The target is a FAS1-like dehydratase domain-containing protein from Bacillaceae, possibly a single domain of it: MTQLLEGRRSEVVDITVTEQMVRDYLEVIGADMEQLHIPVTMPFIFWHKLETPWLHNAGTLVHGEQAFMTHVPLSIGSTYQCHVEVKRARTKGSMQFLEHVLEVKDGDQLMCESISTIIVIGGGSK

The starting binder is a nanobody (VHH): QVQLVESGGGLVQAGGSLRLSCAASGFNIFFLIMHWYRQAPGKEREWVAAILVMENITHYADSVKGRFTISRDNAKNTVYLQMNSLKPEDTAVYYCNVLLSGVDSDDKKYWGQGTQVTVSA

Computed backbone of the complex, before any changes:
Amino acid sequence: MTQLLEGRRSEVVDITVTEQMVRDYLEVIGADMEQLHIPVTMPFIFWHKLETPWLHNAGTLVHGEQAFMTHVPLSIGSTYQCHVEVKRARTKGSMQFLEHVLEVKDGDQLMCESISTIIVIGGGSK
Amino acid sequence: QVQLVESGGGLVQAGGSLRLSCAASGFNIFFLIMHWYRQAPGKEREWVAAILVMENITHYADSVKGRFTISRDNAKNTVYLQMNSLKPEDTAVYYCNVLLSGVDSDDKKYWGQGTQVTVSA
């Protein structure tokens, strides 16, 4: 039986923000790479380091709404504790609308959040 | 196992077009930045284009801007490079590339074997 995905979360992973990671991101968004900085939108790419088994083999993934919240700016060279959680799940026909919040922390300090709606089309829930 | 396989290269006359493909396996491109690079004989490897797959944000080297288009097909886990108005200067081996977490948590660049593009005058 397919279960509701709301509340699914990844393990917490330590992610170091490296210069190479920043250069990769600045390059794709066409930003100046002579003076490295971490754009407020960059935490979105931390997804690739997080295990999200509920999205594996889940059908076709489509990106919906995207938002970012920055409370404390990130630093290049620093390591942060990151995880992602499905905060809200809705099903409509063959589509599931999954609001994911990716949190970036330094100890108890919430640094920033990436809020992504991912739409799963045609697959079953895991 | 992470694998990138380029295809679609060939011999074409100046002014012509080719479409390259980069099929990915062992990971989902949806969350990643995918790149195309090229290397001509005796020259340094040169960045060509990148795509932030989920957002469909793209950027290009000045030498190819307006002539090349990077795109993706999430269902096929594949990235493309449409190359129009080709010039002899575009002759190179074309590689796709991704920066991805390695086995020991260090980031690692993964490369395909490349596909040859030859543009004759």

Residues are numbered sequentially along each chain, not by an antibody scheme. The site includes a helical stretch of the target carrying acidic D24 and E27 beside Y25 and V28, and another carrying F44, W47, H48 and K49. Target strands add T16, L61 to H63, and I118. The nanobody meets this surface with all three CDR loops and its own framework residue W47.

All structures and outcomes here are computed rather than measured, with each effect judged by comparing predicted interfaces. Each candidate is made from, and compared with, the best design so far, called the reference.

## Position 101 in CDR3

What happens when S101Q lengthens a small polar side chain on the binder?

Computed binding goes up sharply. Serine hydrogen bonds only to target K49. Glutamine keeps that partner, hydrogen bonds to the backbone of target T16 and lies against T16, M21 and K49, while its own backbone bonds to H48. The longer reach of its amide probably explains the gain.

Binder G102 and S105 also pick up hydrogen bonds to target K49. Binder D107 loses its salt bridge to that lysine, H35 its bond to target E27, and E55 its contact with target F44. S101Q is carried forward.

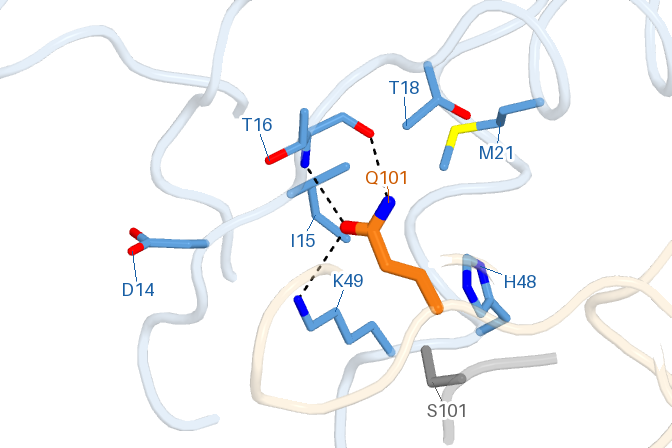
S101Q is shown near target T16, M21, H48 and K49, with the old side chain in gray, the new one in orange and target residues in blue. The close-ups each come from a single predicted structure, whose polar contacts are dashed; the text counts only contacts that most of the models share.

## Positions 28 and 33 in CDR1

How does the binder fare with N28W/I33L?

Predicted binding is much weaker. In the reference, binder N28 only grazes target L61, while I33 rests on target D24, Y25 and V28. The candidate cannot be placed reliably on the target, so its contacts are unknown. Either tryptophan's bulk or leucine's different branching could be responsible, and neither replacement is kept.

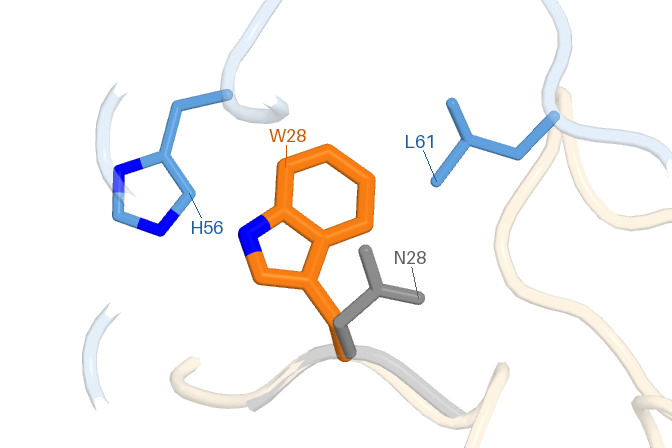
N28W is overlaid on the reference's pose near target H56 and L61.

## Position 52 in CDR2

Does moving a side-chain branch with L52I matter?

It does: the modelled interface deteriorates markedly. Leucine touches target V28 and F44, and isoleucine keeps both and adds Y25. Binder I33 and E55 gain contact with target I45 and F44, respectively, while binder Q101 loses target M21. These contacts do not explain so large a drop. The reference stands.

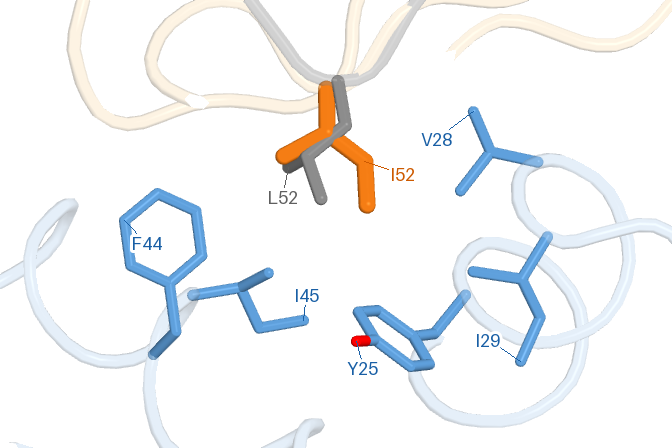
L52I is shown among target Y25, V28, I29, F44 and I45.

## Position 109 in CDR3

What does K109R, one positive residue for another, do?

This replacement is expected to help. Lysine merely brushes target Q20, whereas arginine forms a salt bridge with target D24. Its broad guanidinium group suits a carboxylate, which plausibly outweighs binder L99 losing contact with the same aspartate. K109R joins S101Q in the reference.

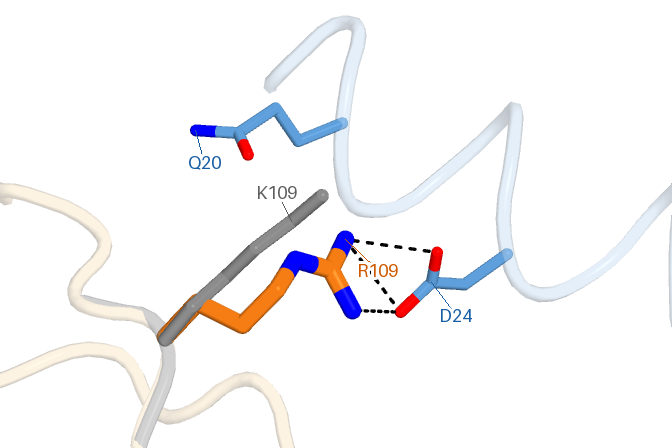
K109R is shown beside target Q20 and D24.

## Position 31 in CDR1

What follows when F31L trades an aromatic ring for an aliphatic chain?

Computed binding goes down. Phenylalanine sits against target W47 and I118, and leucine against F44 and W47. Binder M54 takes up the contact with target I118, but binder F30 leaves target V62 and H63, and binder L52 leaves target Y25. The cost may lie in this wider rearrangement. F31 stays.

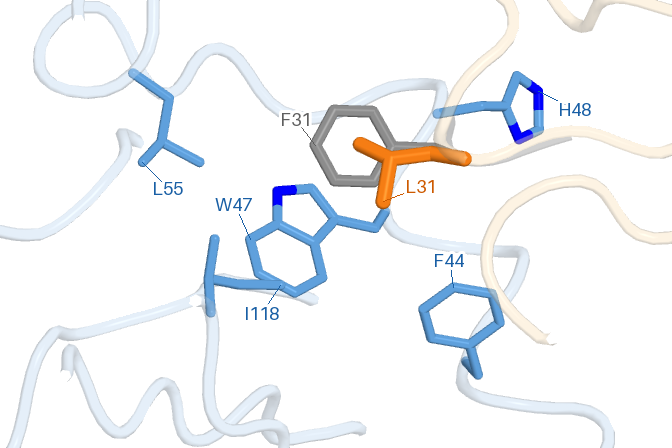
F31L is shown with target F44, W47, H48, L55 and I118.

## Position 33 in CDR1

How does removing one carbon with I33V affect the design?

Predicted binding is about the same. Isoleucine spans target D24, Y25 and V28, while valine reaches only V28. The extra reach seems to contribute little, and the reference is unchanged.

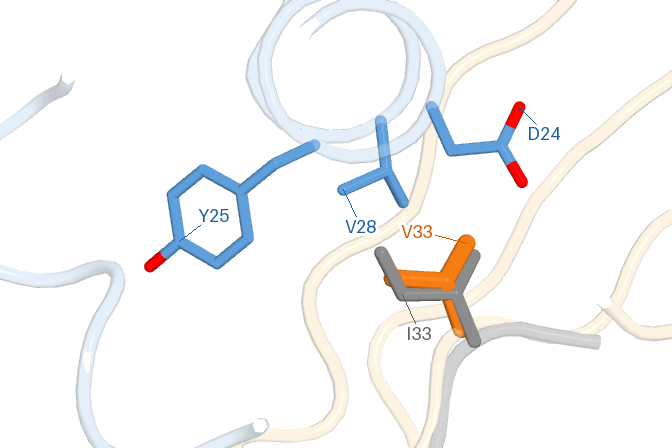
I33V is shown next to target D24, Y25 and V28.

## Position 101 again

What is the effect of Q101T, which introduces a shorter, branched polar residue?

It is expected to hurt. Threonine still touches target M21 and K49 and makes hydrogen bonds with H48 and K49. However, it loses glutamine's packing against target T16 and the bond to that residue's backbone. Serine also lacks these contacts, which suggests that reaching this strand is glutamine's advantage. Q101 is retained.

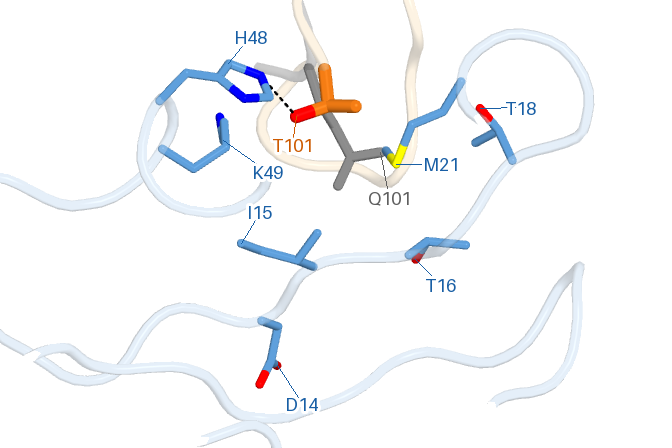
Q101T is shown near target T16, M21, H48 and K49.

## Positions 57 and 107

Where does I57F/D107A, spanning CDR2 and CDR3, leave the binder?

The modelled interface deteriorates. Phenylalanine meets target I29 as isoleucine does, but alanine cannot reproduce aspartate's hydrogen bond to target T18 and hardly reaches it. Binder E55 and Q101 also lose contact with target H63 and M21, respectively. The missing hydrogen bond is a plausible cause, though neither replacement is tested alone. Both are dropped.

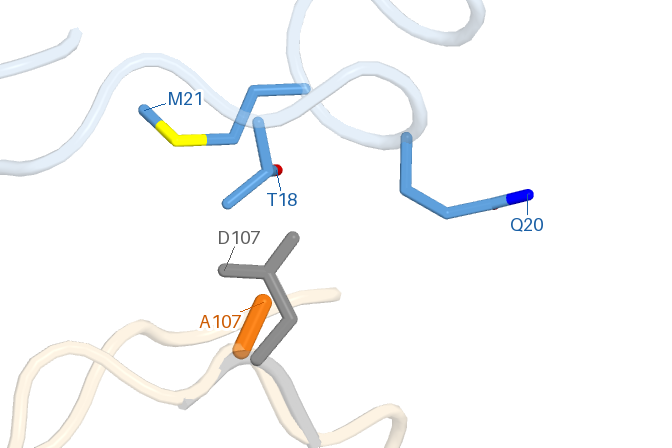
D107A is shown with target T18, Q20 and M21.

## Position 52 again

How does L52I behave now that the reference includes K109R?

Computed binding holds roughly steady. Here leucine contacts target Y25 and V28, and isoleucine adds F44, while binder I57 loses target I29. The contrast with the earlier large drop may reflect the changed background or variation between predictions. In neither case is isoleucine an improvement, so L52 stays.

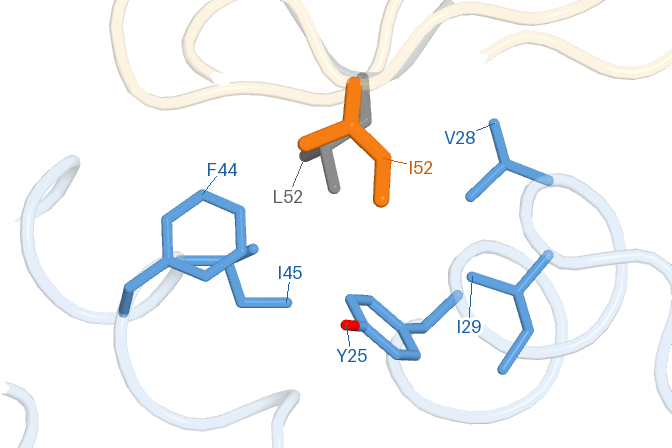
L52I is shown with target Y25, V28, I29, F44 and I45.

## Position 32 in CDR1

What comes of L32S, from hydrophobic to small and polar?

The modelled interface is about as good as before. Leucine leans on target H48, whereas serine finds no lasting partner, and binder L52 slips off target Y25. These contacts appear dispensable here, but the candidate offers no gain and is set aside.

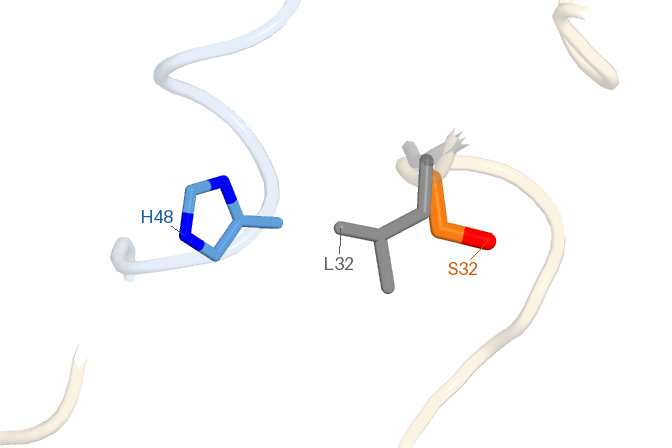
L32S is shown beside target H48.

## Positions 30 and 31 in CDR1

What happens when F30N/F31S replaces two neighbouring rings with polar groups?

There is little change in predicted binding. Binder F30 covers target L61, V62, H63 and I118, while asparagine only skims F44. At binder position 31, serine keeps target W47, exchanges I118 for F44 and hydrogen bonds to the backbone of H48. Binder N74 loses its bond to the backbone of target L61.

The new hydrogen bond may offset the lost packing. Despite the F31L result, then, a ring at position 31 is not always required. The reference remains as it is.

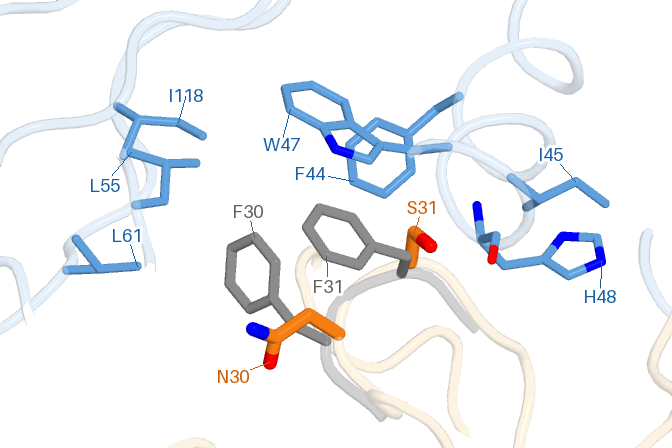
F30N/F31S is shown with target F44, W47, H48, L61 and I118.

## Positions 30 and 55

How does F30L/E55R, which shrinks a CDR1 residue and reverses a CDR2 charge, compare?

Predicted binding is stronger. Leucine gives up phenylalanine's patch, keeping only a faint touch on target L61, and binder M54 gains target L61, V62 and I118. Glutamate at binder position 55 contacts only target H63, while arginine lies along F44, H63 and Q66. Binder L52 loses target Y25, and binder N74 its bond to the target L61 backbone.

Arginine's long chain and flat tip suit aromatic neighbours, and flexible methionine may fill the vacated space, but the credit cannot be divided between the replacements. Both enter the reference.

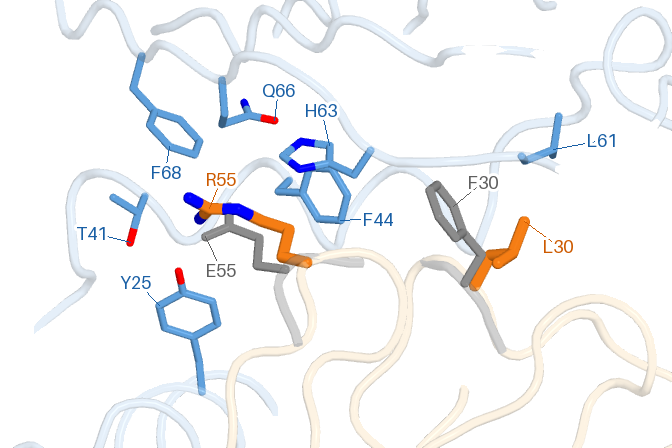
F30L/E55R is shown with target F44, L61, H63 and Q66.

## Position 35 in CDR1

What does removing a side chain with H35G do?

Computed binding goes down steeply. In the reference, binder H35 rests against target D24 and hydrogen bonds to both D24 and E27. With glycine, no dependable binding arrangement emerges. Histidine probably anchors the nanobody to this acidic face of the helix, and it is kept.

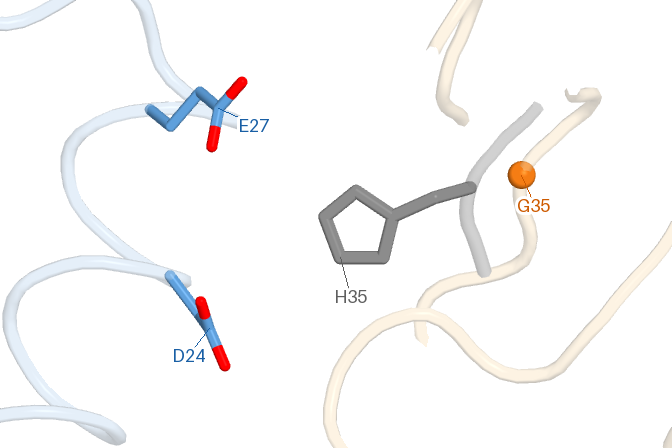
H35G is shown with target D24 and E27.

## Positions 57 and 103

Does I57L/V103D, which adds a negative charge to CDR3, shift the outcome?

Predicted binding scarcely moves. Isoleucine sits on target I29, while leucine only grazes V28 and I29. Binder V103 has a marginal contact with target K49, and aspartate forms no stable contact despite its complementary charge. Binder R55 also loses target Q66. Neither replacement is adopted.

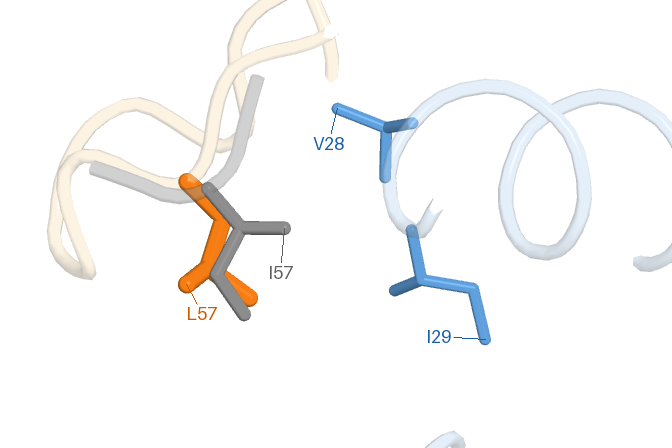
I57L is shown near target V28 and I29.

## Positions 57 and 105

What if the same leucine comes with a CDR3 proline, as I57L/S105P?

The modelled interface neither improves nor deteriorates appreciably. Leucine again touches target V28 and I29 only lightly. Proline lacks the hydroxyl of serine and loses the hydrogen bond to target T16, which suggests that this bond matters little. The reference stands.

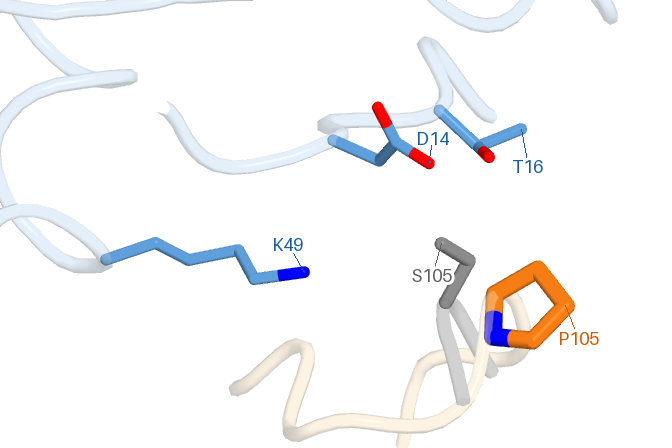
S105P is shown with target D14, T16 and K49.

## Position 57 alone

What does I57L do by itself?

Computed binding is essentially unchanged. Packing against target I29 again gives way to glancing contact with V28 and I29. This makes it unlikely that I57L masks a sizeable effect of V103D or S105P in the paired candidates. I57 stays.

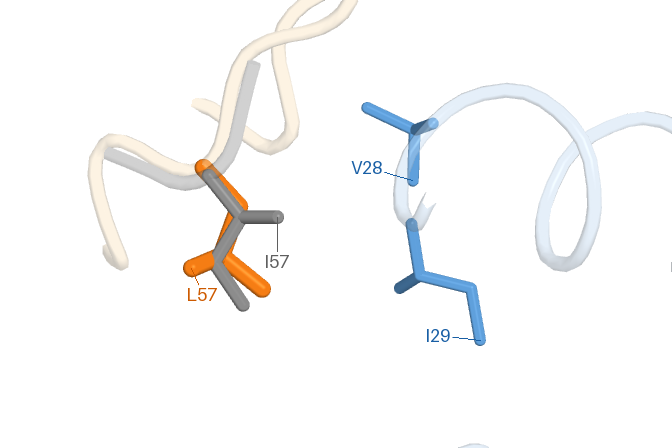
I57L is shown beside target V28 and I29.

## Position 100 in CDR3

How does a larger hydrophobic residue, L100F, fare?

It is expected to make little difference. Leucine and phenylalanine both sit just at the edge of contact with target H48, so the added bulk apparently finds nothing more to cover. The replacement is not kept.

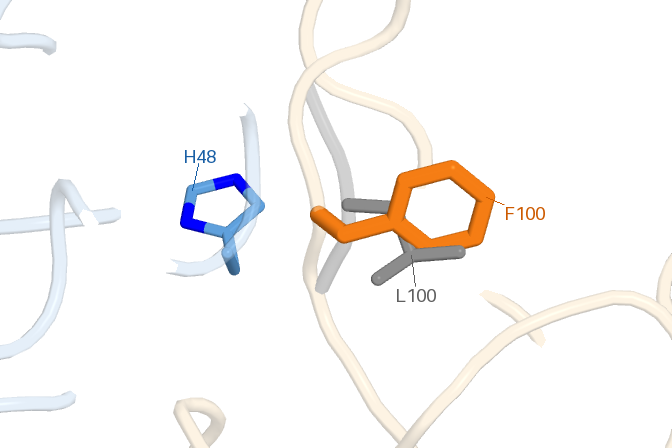
L100F is shown near target H48.

## What this target wants

The best design overall carries F30L/E55R/S101Q/K109R: QVQLVESGGGLVQAGGSLRLSCAASGFNILFLIMHWYRQAPGKEREWVAAILVMRNITHYADSVKGRFTISRDNAKNTVYLQMNSLKPEDTAVYYCNVLLQGVDSDDKRYWGQGTQVTVSA

Its interface is modelled with confidence, and its predicted binding is much stronger than that of the starting nanobody.

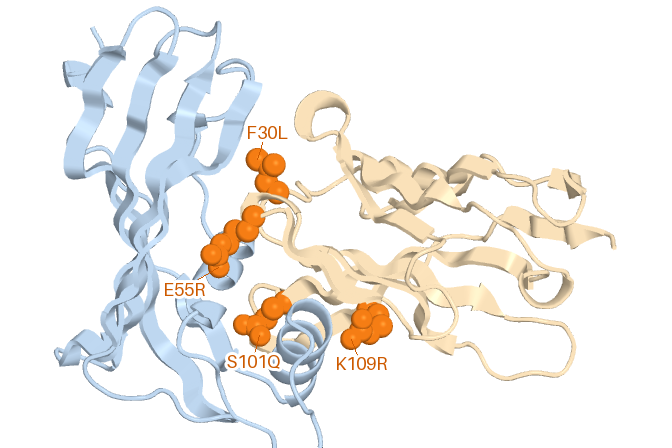
The whole complex is shown with the target in pale blue, the binder in pale orange and the side chains of F30L/E55R/S101Q/K109R as orange spheres.

The predictions favor polar side chains that reach specific partners. These are glutamine at binder position 101, linking target T16 with H48 and K49; arginine at 109, pairing with target D24; and histidine at 35, bonding to target D24 and E27. Hydrophobic binder residues F31, I33, L52 and M54 cover the surface around target V28, F44, W47 and L61 to H63. Leucine at binder position 30 and arginine at 55 are favored as a pair.

The predictions argue against removing the binder's H35 side chain, shortening Q101, or introducing F31L alone, N28W/I33L or I57F/D107A. L52I is neutral at best. L32S, I33V, I57L and L100F are tolerated without benefit, as are F30N/F31S and, alongside I57L, V103D or S105P. Extra bulk or charge that finds no partner on the target brings no predicted gain.